The starting design is a helical minibinder of 65 residues, and its target is a carboxymethylenebutenolidase from Pseudomonadota. The model cannot place it on the enzyme with any confidence, so we begin without an interface to inspect. All the structures here, and all the effects on binding, are computed rather than measured.

Target sequence: MGEMINLTASCGHKFQAYAAGDTASQRGIVIVQEIFGVNSHMRQISDHLASFGYRVVTPALFDRVERGVELGYDAAGRDKGLALRAEITDEAVMRDIEASAAALSPRPTGIIGYCWGGTIAWWGATRSKSFKAAIGWYGGGIAATRSEKPNCPVQLHFGAEDKGIPLADVESIRKAQPDVGIFVYPGAEHGFGCHDRPSFNPRANEIAEHRSLAFFAEHVV

Starting binder: MSEEVKDKYLEELDKFLDLLESKEAKLSKESKKFFNDFYKWKRKLDKEYPELKEEEKKLKKERGW

Each design makes one substitution in the baseline, meaning the best binder up to that point.

## Design 1: Tyr39 to Phe

Binder Tyr39 lies in the second helix, with no contacts we can yet assign. The model suggests that changing it to Phe leaves affinity about where it was. The placement is still uncertain, so removing the hydroxyl is apparently not enough to seat this binder. The start remains the baseline.

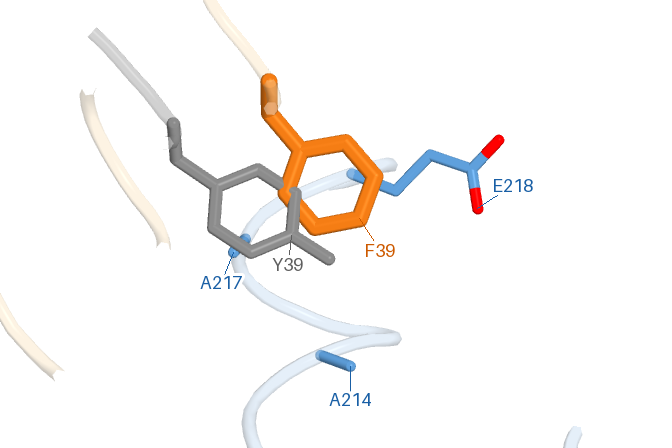
Tyr39 to Phe, with the old side chain in gray, the new one in orange, and target Ala214, Ala217 and Glu218 in blue. The close-ups each come from a single predicted structure, whose polar contacts are dashed; a bond that most other predictions lack is treated as absent in the text.

## Design 2: Lys32 to Met

Binder Lys32, earlier in the same helix, likewise has no defined partner. Changing it to Met yields a binder predicted to grip the target far more firmly. A definite pose appears, with Met32 against target Phe52. An uncharged, flexible side chain probably suits that aromatic surface, where burying a lysine's charge would be costly. Met32 is carried forward in the new baseline.

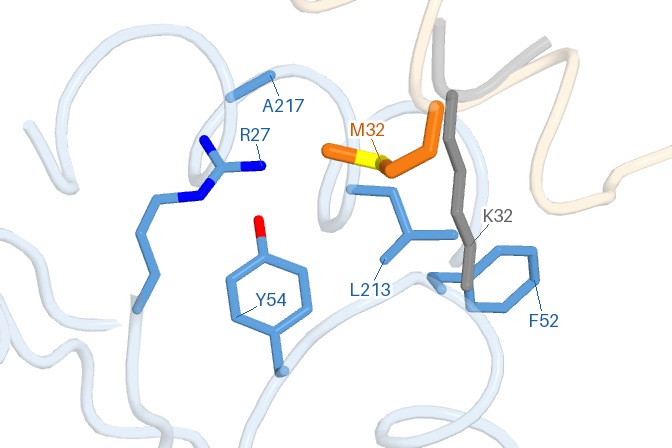
Lys32 to Met, with the old binder laid onto the new pose beside target Arg27, Phe52, Tyr54, Leu213 and Ala217.

## Design 3: Phe35 to Arg

One helical turn along, binder Phe35 rests on target Leu213 and Ala214. Arg here is expected to make the binder far inferior to the baseline. The pose becomes unreliable, plausibly because a charged group finds nothing to pair with on these nonpolar side chains. Phe35 stays.

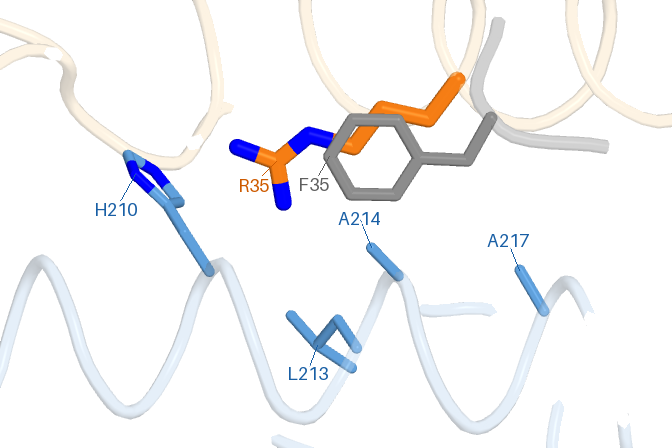
Phe35 to Arg, with target His210, Leu213, Ala214 and Ala217.

## Design 4: Leu27 to Met

Leu27, in the loop between the binder's first two helices, nestles among target Phe52, Glu209, His210 and Leu213. The computed verdict on Met is neutral. It keeps these contacts except for Glu209, suggesting that the site accepts another hydrophobic side chain of similar size. The baseline keeps Leu27.

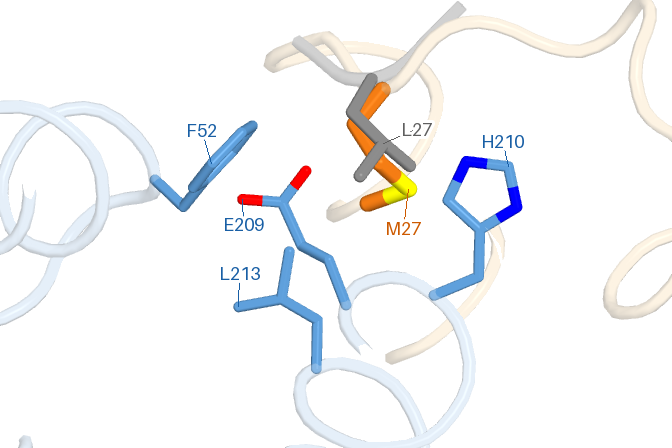
Leu27 to Met, with target Phe52, Glu209, His210 and Leu213.

## Design 5: Tyr39 to Leu

In the baseline, binder Tyr39 lies across target Ala214, Ala217 and Glu218. With Leu in its place, the modelled interaction is undermined, and the substitution is dropped.

Leu39 touches Ala217 and Glu218 but misses Ala214. Elsewhere, binder Glu21 loses its salt bridge to target Arg211, Phe35 its contact with target Leu213, and Asn36 its hydrogen bond to target Arg27. New backbone hydrogen bonds link binder Leu20 to target Arg211, and binder Lys23 and Ala25 to target Arg203. This wider rearrangement may cost more than the local change.

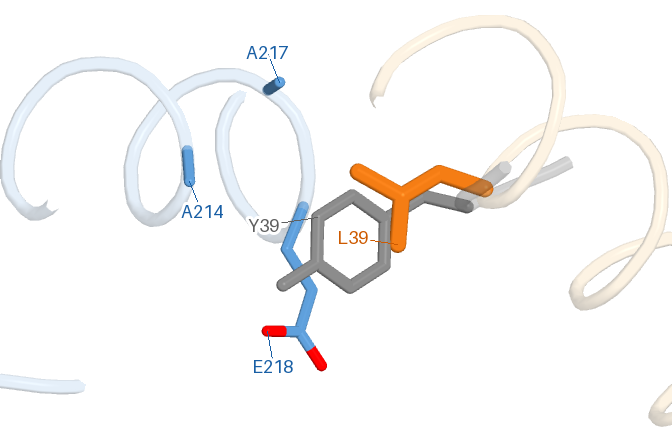
Tyr39 to Leu, with target Ala214, Ala217 and Glu218.

## Design 6: Asn36 to Ser

Binder Asn36, in the second helix, hydrogen-bonds to target Arg27. The model suggests that Ser leaves affinity far lower than before, and it no longer settles on a pose. Serine can accept a hydrogen bond too, but may be too short to reach the arginine. Asn36 stays.

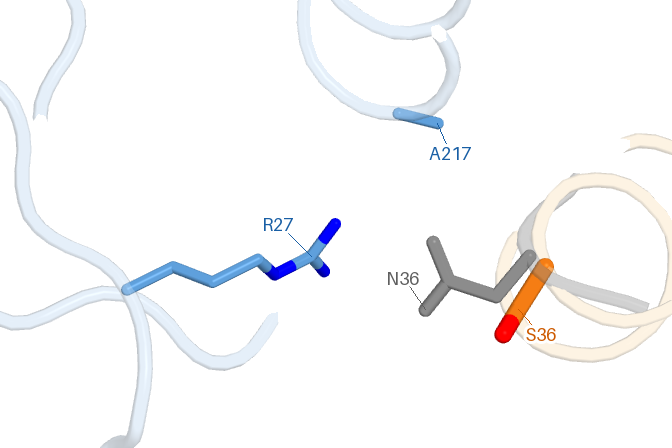
Asn36 to Ser, with target Arg27 and Ala217.

## Design 7: Met32 to Asp

Binder Met32 sits against target Phe52. Substituting Asp yields a binder predicted to hold the target far less firmly, with no dependable placement. Both charges have now fared poorly here, which points to a need for nonpolar packing. Met32 is retained.

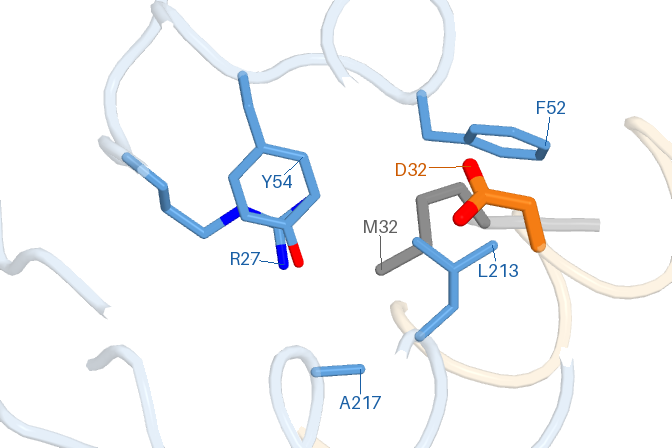
Met32 to Asp, with target Arg27, Phe52, Tyr54, Leu213 and Ala217.

## Design 8: Tyr39 to Ala

This substitution removes the binder ring that spans target Ala214, Ala217 and Glu218. In predicted binding, the result is on par with the baseline. Ala39 still touches Ala217 and Glu218, while binder Lys42 comes against Glu218 and binder Asp46 brings a like charge near it. The tyrosine seems dispensable, perhaps because its neighbors adjust, but with no gain the baseline is unchanged.

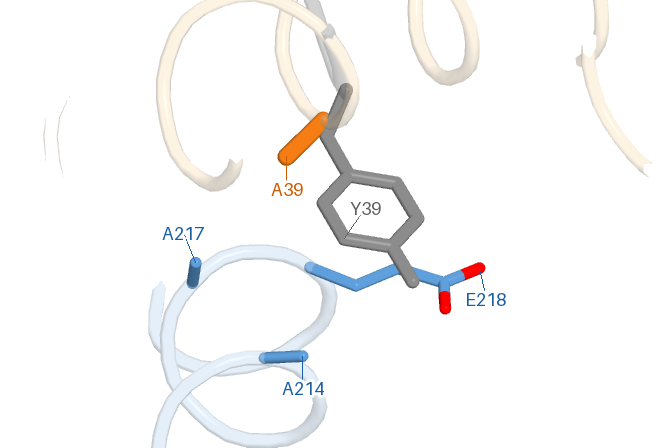
Tyr39 to Ala, with target Ala214, Ala217 and Glu218.

## Design 9: Asn36 to Lys

Here Lys replaces the binder amide that bonds to target Arg27. The computed verdict is a large loss, and the binder's position becomes uncertain. Lysine's charged tip cannot accept the hydrogen bond and would likely repel the arginine. Together with the serine result, this argues for a well-placed acceptor, and Asn36 remains.

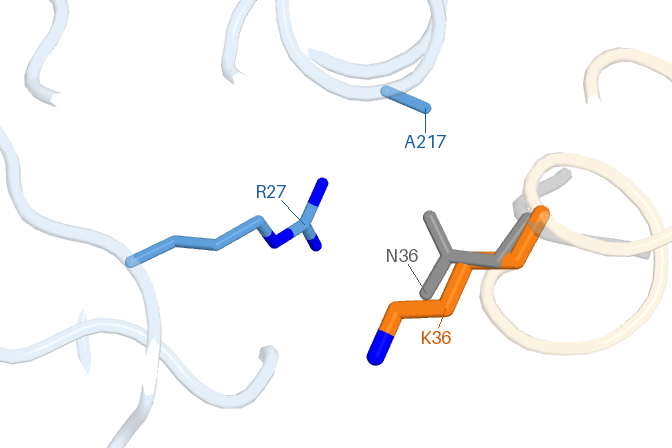
Asn36 to Lys, with target Arg27 and Ala217.

## Design 10: Leu20 to Lys

Leu20, in the binder's first helix, contacts target His210 and Ala214 and makes a backbone hydrogen bond to His210. Changing it to Lys severely undermines the predicted interaction, leaving no trustworthy pose. Lysine offers the same backbone, so the trouble probably comes from putting a charge into a packed site. Leu20 stays.

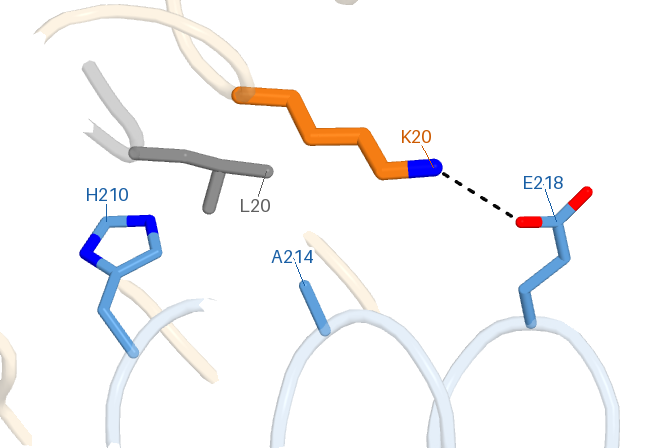
Leu20 to Lys, with target His210, Ala214 and Glu218.

## Design 11: Tyr39 to Trp

Trp enlarges the binder ring lying over target Ala214, Ala217 and Glu218. The model puts affinity far below the baseline's and cannot dock the variant convincingly. The indole may be too bulky to fit between the two helices, though there are no contacts to confirm that. It is not kept.

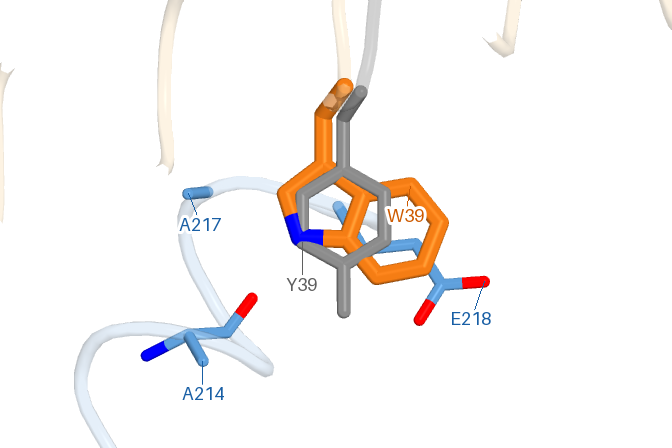
Tyr39 to Trp, with target Ala214, Ala217 and Glu218.

## Design 12: Arg43 to Lys

Binder Arg43, further along the second helix, hydrogen-bonds to the backbone of target Glu218. Lys yields a binder expected to grip far less firmly, and its pose is unresolved. Since the charge is conserved, the likely difference is the reach and hydrogen-bonding geometry of the guanidinium group. Arg43 stays.

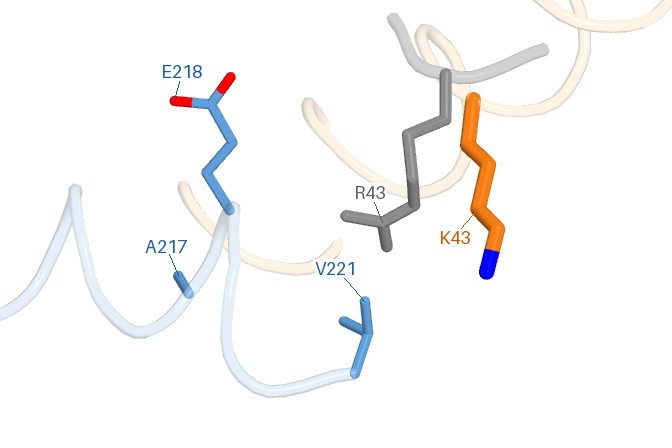
Arg43 to Lys, with target Ala217, Glu218 and Val221.

## Design 13: Tyr39 to Lys

A flexible, positive side chain replaces the binder tyrosine on target Ala214, Ala217 and Glu218. This is predicted to make the binder far inferior to the baseline, and no clear pose emerges. Any attraction to Glu218 presumably fails to repay the cost of shielding a charge from water beside the alanines. The baseline stands.

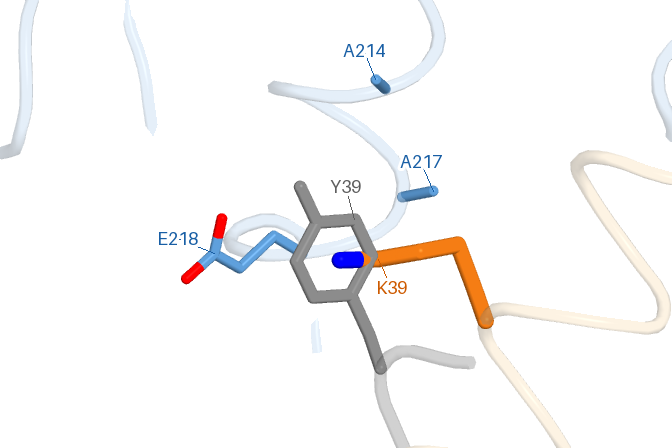
Tyr39 to Lys, with target Ala214, Ala217 and Glu218.

## Design 14: Tyr39 to Phe, with Met32

The first substitution returns, now in a binder whose Tyr39 rests on target Ala214, Ala217 and Glu218. The computed verdict is a gain, and Phe39 joins Met32 in the baseline.

Phe touches the same residues, so the contacts alone do not explain the improvement. Perhaps it preserves the ring's fit without a hydroxyl to desolvate. Its neutral showing in the starting design suggests that the benefit appears only once Met32 has seated the binder.

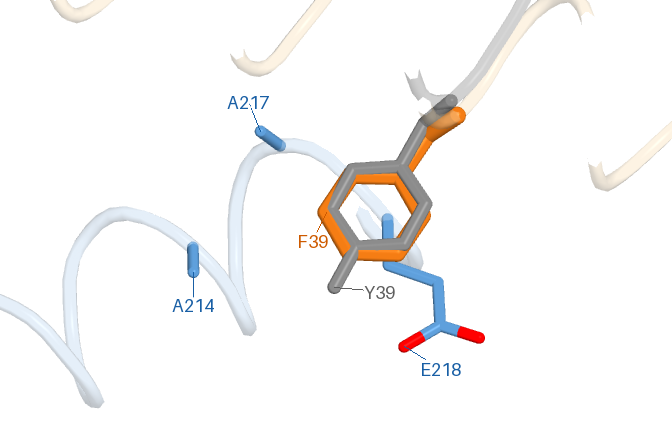
Tyr39 to Phe, with target Ala214, Ala217 and Glu218.

## Design 15: Phe39 to Ile

Binder Phe39 now covers target Ala214, Ala217 and Glu218. With Ile there, the modelled interaction is badly undermined and the placement becomes doubtful. A side chain branched close to the backbone may fit poorly where a flat ring lies comfortably. As with Leu, being hydrophobic seems insufficient, and Phe39 stays.

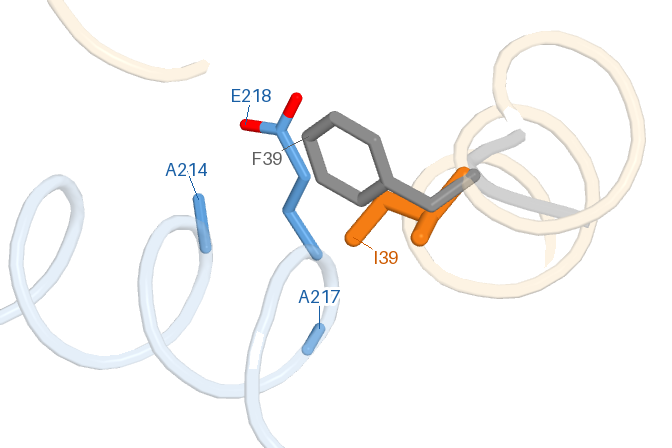
Phe39 to Ile, with the variant laid onto the earlier design's pose beside target Ala214, Ala217 and Glu218.

## Design 16: Phe35 to Met

Binder Phe35 leans on target Leu213 and Ala214. The model suggests that Met leaves affinity essentially unchanged. Met35 keeps the Ala214 contact but not the one with Leu213. Set beside the arginine result, this implies that nonpolar character matters more here than aromaticity. The baseline retains Phe35.

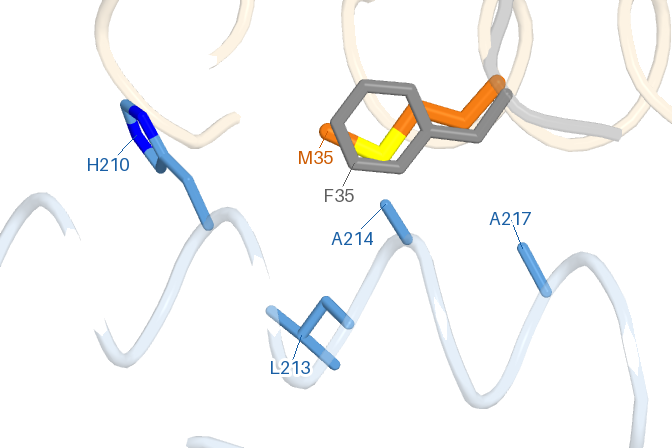
Phe35 to Met, with target His210, Leu213, Ala214 and Ala217.

## Design 17: Ser28 to Ile

Ser28, in the binder's loop, only grazes target Phe52. Ile yields a binder predicted to hold on far less firmly, without a settled pose. So faint a contact hardly explains the loss. Serine may shape the loop or cap the following helix, roles that a bulky side chain with no hydroxyl would fill poorly. Ser28 stays.

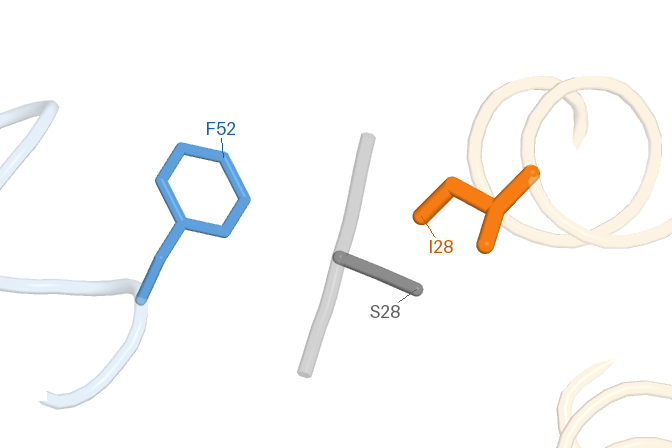
Ser28 to Ile, with the variant laid onto the earlier design's pose beside target Phe52.

## Design 18: Ala25 to Phe

Binder Ala25, in the same loop, just brushes target Glu206 and His210. With Phe in its place, the predicted interaction is greatly reinforced. Phe25 lies against His210, and neighboring binder Lys26 gains a salt bridge to Glu206. The ring probably covers surface that a methyl group cannot, and may position the loop for that ion pair. Phe25 is kept.

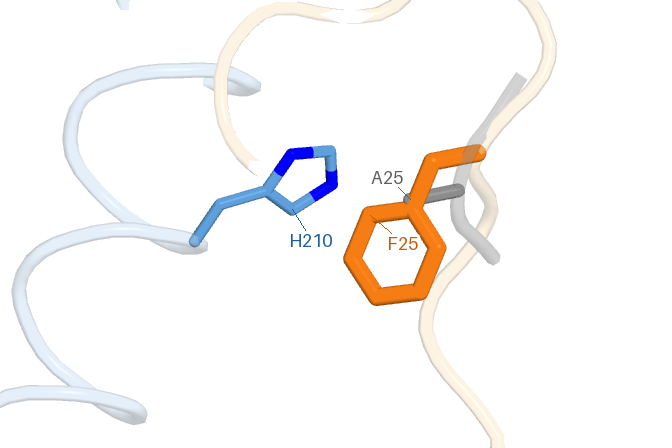
Ala25 to Phe, with target His210.

## What the target wants

Design 18 is the best of the series. It combines Ala25 to Phe, Lys32 to Met and Tyr39 to Phe, has a confidently modelled interface, and ranks far above the start in predicted binding.

Final binder: MSEEVKDKYLEELDKFLDLLESKEFKLSKESMKFFNDFFKWKRKLDKEYPELKEEEKKLKKERGW

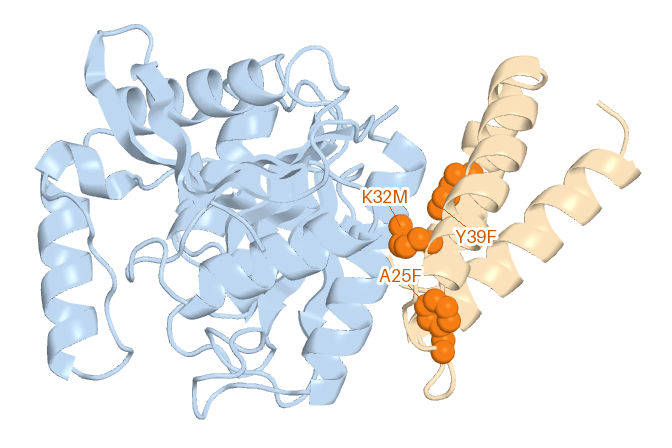
The whole final complex, with the target in pale blue, the binder in pale orange, and side chains that differ from the start as orange spheres.

The predictions favor a nonpolar binder face laid over target Phe52 and the helical surface of His210, Leu213, Ala214 and Ala217. On the binder, the largest gains come from Met32, which ends up against target Phe52 and Leu213, and from Phe25 against target His210. Binder Leu20, Leu27 and Phe35 fill out this face, with Met tolerated at 27 or 35. Position 39 appears sensitive to shape: Phe does best, Tyr and Ala are acceptable, Leu is worse, and Ile and Trp are much worse.

Around that core, the predictions favor particular polar side chains: binder Asn36 for target Arg27, and binder Arg43 for the backbone of target Ala217 and Glu218. The final model also pairs binder Glu21, Lys26, Lys42 and Lys57 with target Arg211, Glu206, Glu218 and Asp179, respectively, though none of these salt bridges is tested on its own.

The substitutions to avoid, by these predictions, are charged residues at binder positions 20, 32, 35 and 39, Ser or Lys in place of Asn36, Lys in place of Arg43, and a bulky, branched residue such as Ile in place of Ser28.